Scientist: The target is an acyl-CoA dehydrogenase/oxidase C-terminal domain-containing protein from Actinomycetes: MVGRTEEAKTGKLRPALFVVPTDTPGFTYTAIDMELVSPERQFQVFLDDVRLPADALVGAQDAAIAQLFAGLNPERIMGAASAVGMGRFALNRAVDYVKTRQVWSTPIGAHQGLAHPLAQCHIEVELAKLMMQKAATLYDHGDDGGAAEAANMAKYAAAEASARSVDQAVQSMGGNGLTQEYGVAAMLTSSRLARIAPISREMVLNFVAQTSLGLPRSY

The starting minibinder is: MRALVVLELKDNIKLPLWLNVEEDPETGEYRIPRLRLTVFPVATFKDPDGNTWIIGQAVDDDNGKVVN

Modelled complex:
Amino acid sequence: MVGRTEEAKTGKLRPALFVVPTDTPGFTYTAIDMELVSPERQFQVFLDDVRLPADALVGAQDAAIAQLFAGLNPERIMGAASAVGMGRFALNRAVDYVKTRQVWSTPIGAHQGLAHPLAQCHIEVELAKLMMQKAATLYDHGDDGGAAEAANMAKYAAAEASARSVDQAVQSMGGNGLTQEYGVAAMLTSSRLARIAPISREMVLNFVAQTSLGLPRSY
Amino acid sequence: MRALVVLELKDNIKLPLWLNVEEDPETGEYRIPRLRLTVFPVATFKDPDGNTWIIGQAVDDDNGKVVN
């Protein structure tokens, strides 16, 4: 692991890395229990003009942190996390809306035409999240090839799930889904960009076809 | 510049985020502009030193837009 970190650092550009210690002036946070099925906690983070000294930039000398993100390919894993997060956020807004909006004294979420597409989006988002967890687990066990495969698949699945979930959330909320008040319309562009950057759907499909399935190089 | 910023929380929790970081060319110091964020966890794992890394989606609390 240590030797691979040095080679990864010297062989490729990687993002600038900063560490903000817990007691840094201007940094506060609150952990919030989730109100939904997931046991994972949210974090409210406040950064108020946080200042860092000139030597705060993490260089090659902080090998442990740099090696961690080099092995997981941070653009794929962070991109997948962003997309899963967008999907979950949009779904939570849509679910809250369809549970409270009533027609003829019945919440509109009881209508299968709304409930089923939202349920499908949730399934897809959770499957993408699971693939991310597989990538992290394989990385923890030193299986770099398996981790790379899972990270690519996670990015593909998360981008697809995000785009569908944001689209369905907007659709489920009618005209309100297009307003700034409900916050989901603003995600339409971002969820679409996940299919394009940092790695395109086509590049992921080429990777899987060649590496996972052993198919010939694509033309 | 766009950078990977690792926020260190209590209990050996690391929270990496993609944030804008400004550099003062005269002093070489860095500044993270004011942000209020909600971070929604997506995945967790442990590093060899026992830290818990939480990978999440960050949303700007003021406008509801995704930050990373």

Where does it sit?

Colleague: Its strands pair with the target's around Phe18 and Val45, and its side chains reach helices bearing target Phe69, Met78 and Met132. Every structure and outcome here is computed, not measured.

Scientist: Does mutating the binder's glutamine 57 to valine make it less effective?

Colleague: No, more effective, as predicted, so it stays. Gln57 lies against target Ser82 and Gly85, and valine retains the Gly85 contact. A compact, strand-favoring side chain probably suits this close approach to the helix.

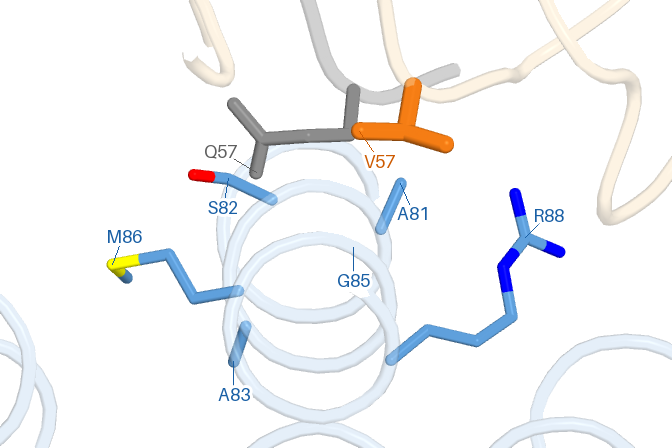
Glutamine 57 to valine near target Ser82 and Gly85, with the old side chain gray, the new orange and target residues blue. Dashes in these pictures mark polar contacts in a single prediction; a bond that most other predictions lack is treated as absent in the text.

Scientist: Are leucine 7 to valine and valine 42 to serine expected to enhance or reduce affinity?

Colleague: Expected to reduce it. Position 7 still touches target Val20 and Phe27. Ser42 hydrogen-bonds to the backbone of target Ala81 and Gly85 but leaves Met132. Both side chains shrink, which may weaken packing.

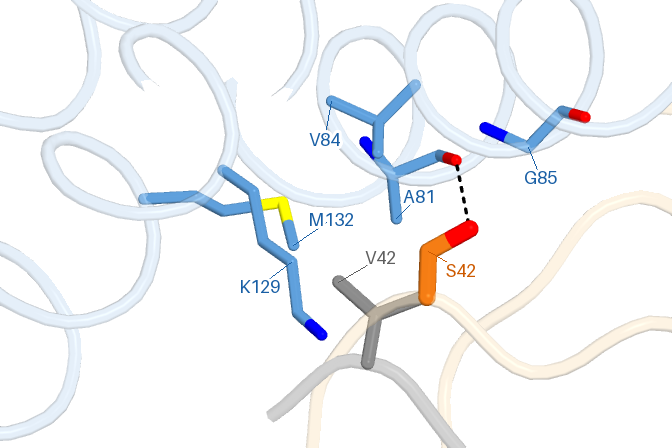
Valine 42 to serine among target Ala81, Val84, Gly85 and Met132.

Scientist: With leucine 35 to isoleucine, valine 42 to aspartate and alanine 43 to leucine, does binding tighten or loosen?

Colleague: It tightens in the prediction, and all three carry forward. Ile35 adds side-chain contact with target Leu47, and Asp42 forms a salt bridge with target Arg88. Where alanine touches only target Met132, Leu43 also reaches Ile77, Gln133 and Ala136. Any of these could contribute.

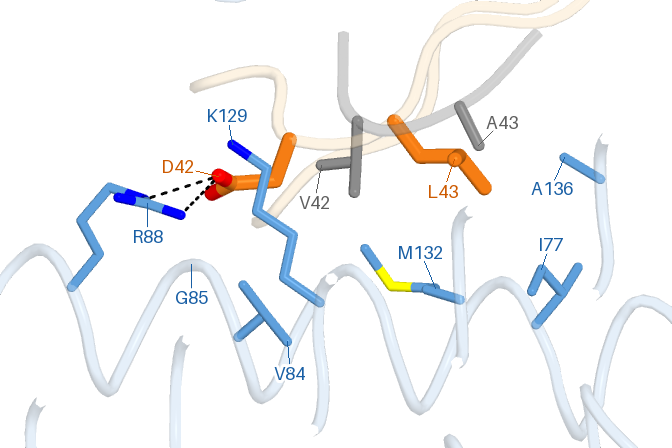
Valine 42 to aspartate and alanine 43 to leucine near target Ile77, Arg88 and Met132.

Scientist: Do glutamate 8 to glutamine and leucine 43 to tyrosine make it less effective?

Colleague: Yes, less effective, by prediction. Gln8 preserves the backbone bonds to target Val20 and Thr22. Tyr43 trades leucine's contacts for target Ala81, suggesting the ring fits poorly between the helices, though the lost charge at 8 could also matter.

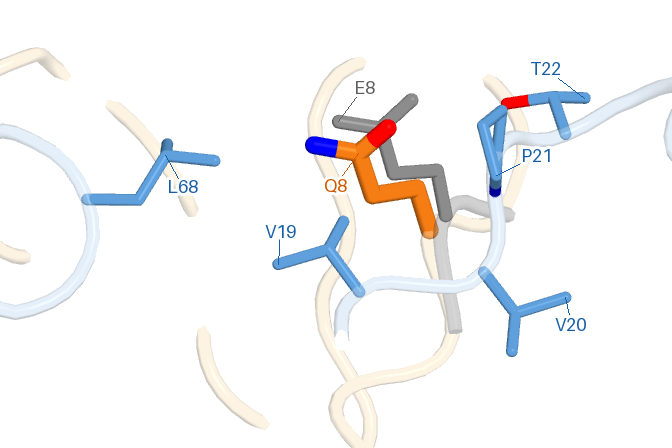
Glutamate 8 to glutamine beside target Val19, Val20, Pro21 and Thr22.

Scientist: What is expected of glutamate 23 to glutamine, isoleucine 35 to leucine and aspartate 42 to isoleucine?

Colleague: About the same predicted affinity, so none is kept. Position 23 makes no lasting contact either way, and Leu35 holds target Leu47 only through the backbone. Ile42 gives up the salt bridge but gains target Ala81 and Met132, so nonpolar packing may compensate.

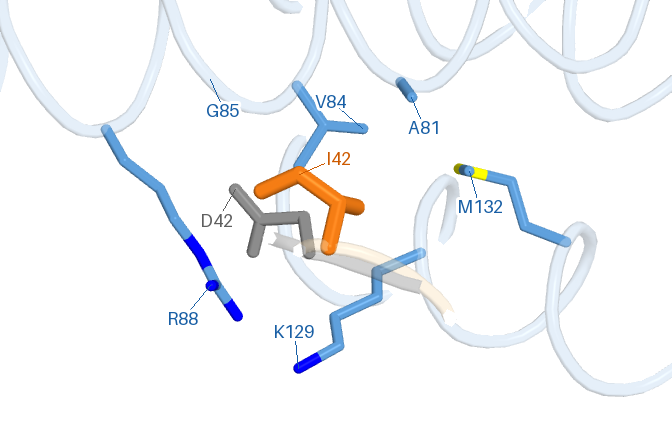
Aspartate 42 to isoleucine among target Ala81, Val84, Arg88 and Met132.

Scientist: Do threonine 44 to glycine and valine 66 to leucine tighten or loosen binding?

Colleague: They loosen it, by the look of the model. Thr44 has no steady partner here, and glycine only grazes target Ala136, while perhaps making the strand floppier. Leu66, in a loop, retains target Met86 but loses valine's contacts with Met187 and Ser190.

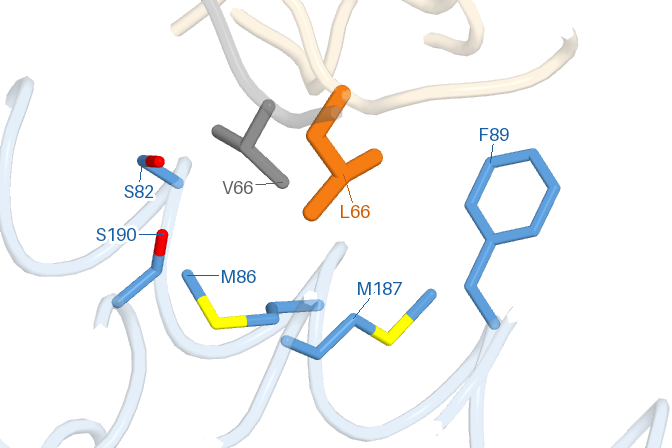
Valine 66 to leucine near target Met86, Met187 and Ser190.

Scientist: Is the binder less effective with valine 6 to isoleucine and valine 59 to isoleucine?

Colleague: No, it is predicted to be more effective, and both join the best design so far. Ile6 keeps its backbone pairing and adds contact with target Leu17. Val59 merely brushes target Met187, whereas Ile59 rests on Phe89. Each extra carbon plausibly extends nonpolar contact while preserving the branching that strands favor.

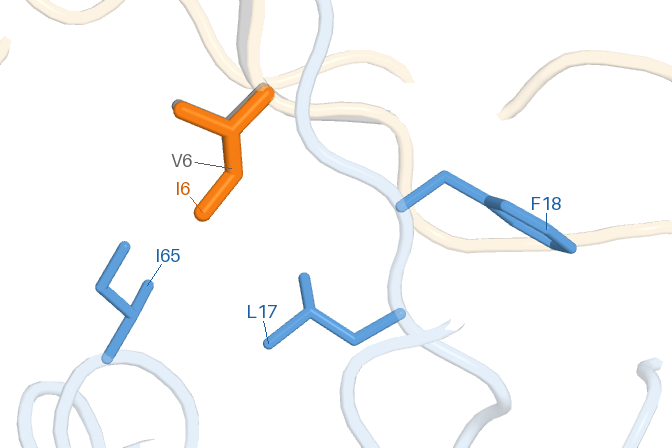
Valine 6 to isoleucine near target Leu17, Phe18 and Ile65.

Scientist: Should isoleucine 6 to valine with tryptophan 53 to tyrosine enhance or reduce affinity?

Colleague: A large reduction is expected. Val6 loses target Leu17, Tyr53 leaves target Leu68 and Phe69 for Ile65, and the binder shifts position. Earlier designs accommodate Val6, so I suspect mainly the loss of tryptophan's broad ring.

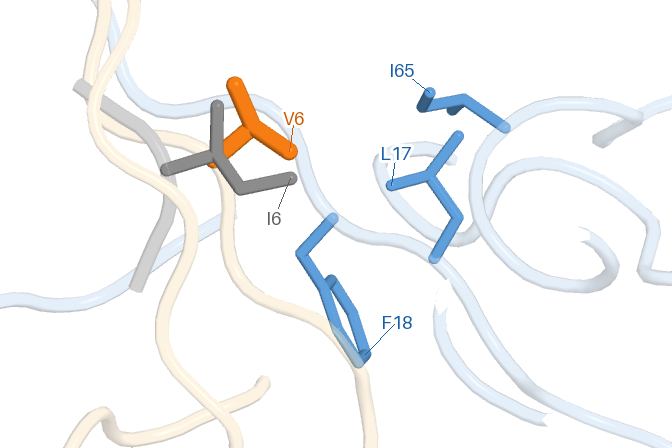
Isoleucine 6 to valine near target Leu17, Phe18 and Ile65.

Scientist: Is binding tighter or looser with leucine 7 to glutamate, leucine 17 to phenylalanine and leucine 37 to phenylalanine?

Colleague: Far looser, as modelled, with no reliable placement from which to read new contacts. Beforehand, binder Leu7 nestles against target Val20, Phe27 and Val45, binder Leu37 also meets Val45, and binder Leu17 skims target Met78. Burying a charge at 7 could be costly, as could crowding by the rings.

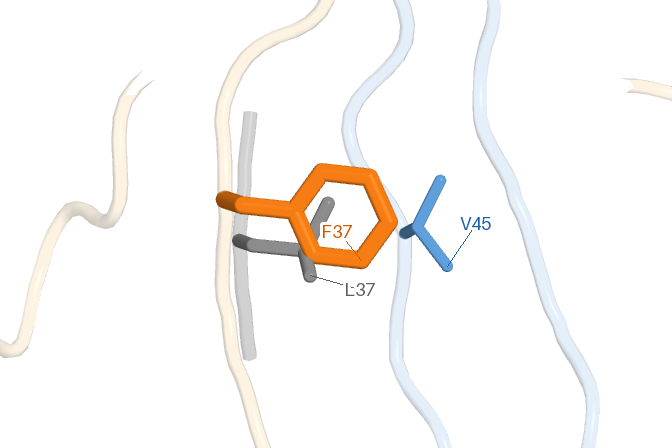
Leucine 37 to phenylalanine beside target Val45, with the mutant overlaid on the earlier design's pose.

Scientist: Do alanine 3 to leucine, lysine 46 to glutamate and isoleucine 55 to leucine make it less effective?

Colleague: Yes, much less, the prediction says. Leu3 keeps target Phe18 but loses Ala16. Leu55 keeps target Ile77 but loses Met78 and Ala81, so side-chain shape may matter. Position 46 hardly touches target Asp140 either way, though glutamate brings a like charge near it.

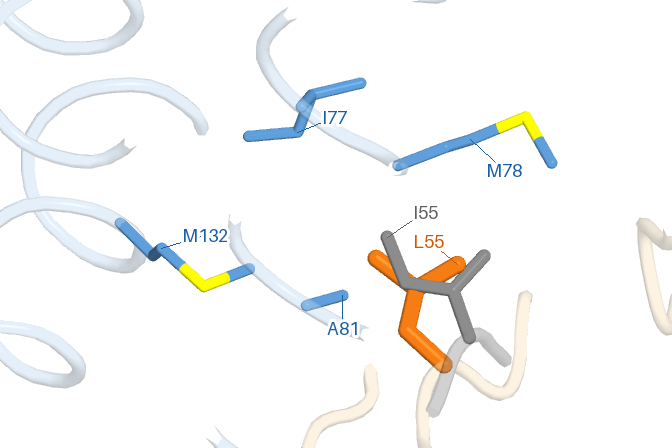
Isoleucine 55 to leucine near target Ile77, Met78 and Ala81.

Scientist: Is arginine 31 to glutamine expected to enhance or reduce affinity?

Colleague: Expected to do neither, and arginine stays. Its salt bridge with target Asp49 becomes a hydrogen bond, which apparently serves about as well.

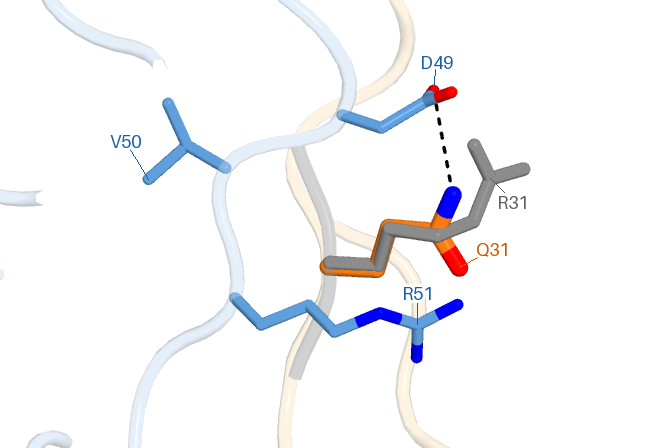
Arginine 31 to glutamine beside target Asp49, Val50 and Arg51.

Scientist: With lysine 10 to aspartate and lysine 14 to arginine, does binding tighten or loosen?

Colleague: Seemingly neither in the model, so both lysines remain. Asp10 preserves the backbone hydrogen bond to target Tyr29 and adds a side-chain bond, while binder Glu8 loses one to target Thr22. Position 14 has no consistent partner before or after.

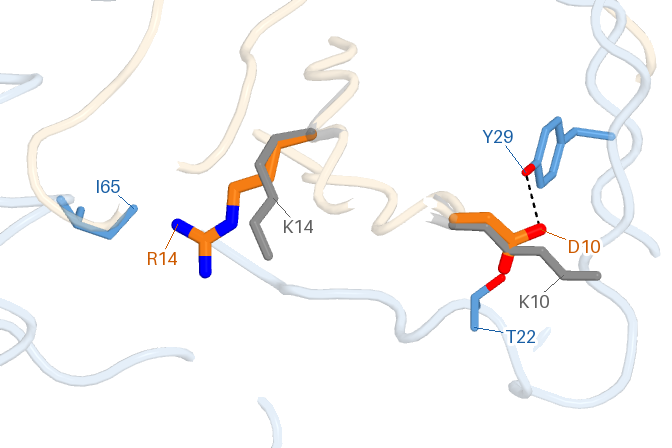
Lysine 10 to aspartate and lysine 14 to arginine, with target Thr22, Tyr29 and Ile65.

Scientist: Does leucine 4 to asparagine make it less effective?

Colleague: Yes, the predicted loss is large. The backbone bonds to target Ala16 and Phe18 survive, as does contact with Leu17, but asparagine loses Phe69, Pro74 and Met78. This greasy pocket appears to need a nonpolar side chain, which strand pairing cannot replace.

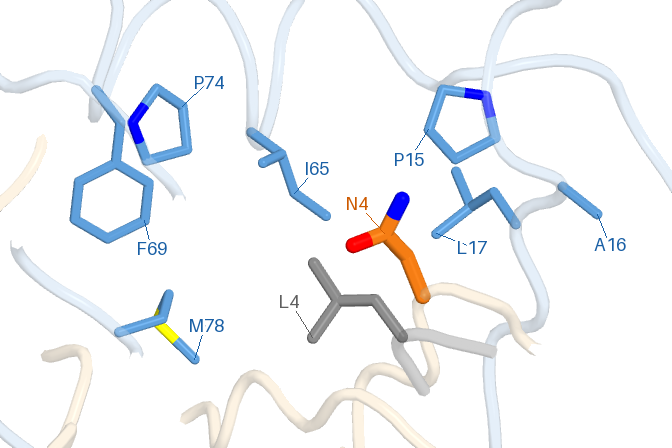
Leucine 4 to asparagine among target Leu17, Phe69, Pro74 and Met78.

Scientist: Would leucine 9 to glutamate, lysine 10 to glutamine and aspartate 42 to serine enhance or reduce affinity?

Colleague: They are expected to reduce it sharply. Glu9 abandons target Tyr29 and Phe43 for Thr22, and Gln10 loses the bond to Tyr29. Ser42 exchanges the target's Arg88 for Ala81 and Met132. Uncovering those aromatic rings may hurt, but no mutation is isolated.

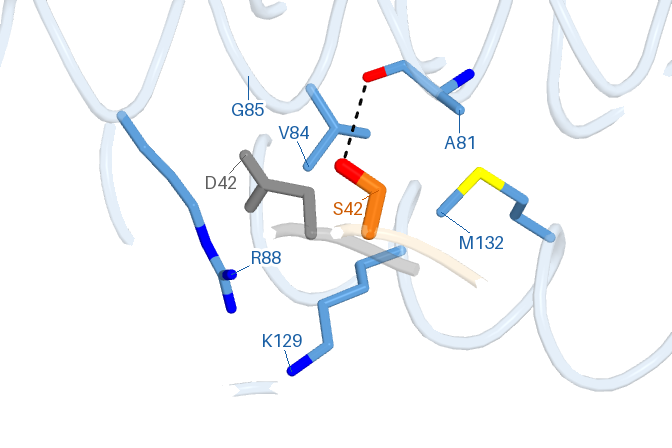
Aspartate 42 to serine among target Ala81, Arg88 and Met132.

Scientist: Do leucine 17 to tyrosine and isoleucine 59 to aspartate tighten or loosen binding?

Colleague: They loosen it greatly, as computed. Tyr17 loses a faint contact with target Met78, and Asp59 leaves target Phe89, probably a poor partner for a carboxylate. Binder Leu4 and Trp18 also lose target Pro74, suggesting wider disturbance.

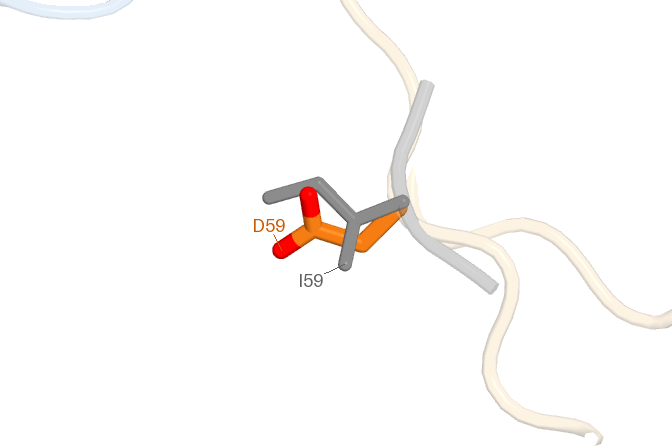
Isoleucine 59 to aspartate, with the old binder overlaid on the new pose and no target residue close enough to draw.

Scientist: Which design is best overall?

Colleague: The mutant carrying Ile6, Ile35, Asp42, Leu43, Val57 and Ile59, predicted to bind far better than the start: MRALVILELKDNIKLPLWLNVEEDPETGEYRIPRIRLTVFPDLTFKDPDGNTWIIGVAIDDDNGKVVN

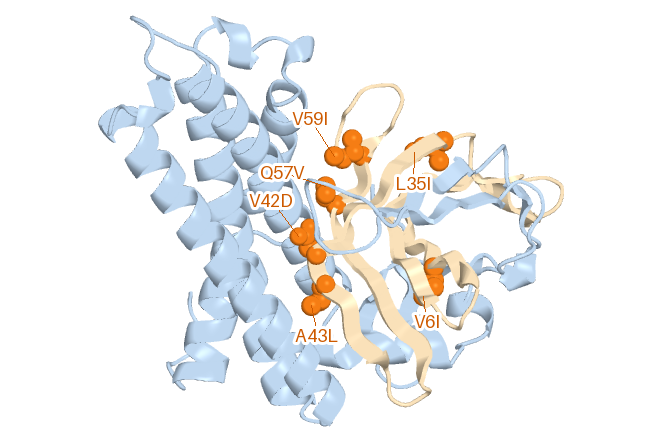
The final complex, with the target pale blue, the binder pale orange and side chains that differ from the start as orange spheres.

Scientist: What does this target want from a binder?

Colleague: The predictions favor backbone pairing along its strands, backed by well-fitted nonpolar side chains. Single mutations give the clearest evidence: leucine at binder position 4, in the target's Phe69, Pro74 and Met78 pocket, and valine at 57, against target Gly85.

Combined mutations point to binder Leu7 and Leu9 on the target's strands, Leu43, Trp53 and Ile55 on its helices, and isoleucines at 6 and 59. Binder position 42 seems to accept aspartate, facing target Arg88, or isoleucine, while 10, 14, 23 and 31 tolerate the polar swaps tried.

The predictions argue against asparagine at 4 and, less directly, negative charges at 7, 9 or 59, serine at 42 and tyrosine at 43 or 53.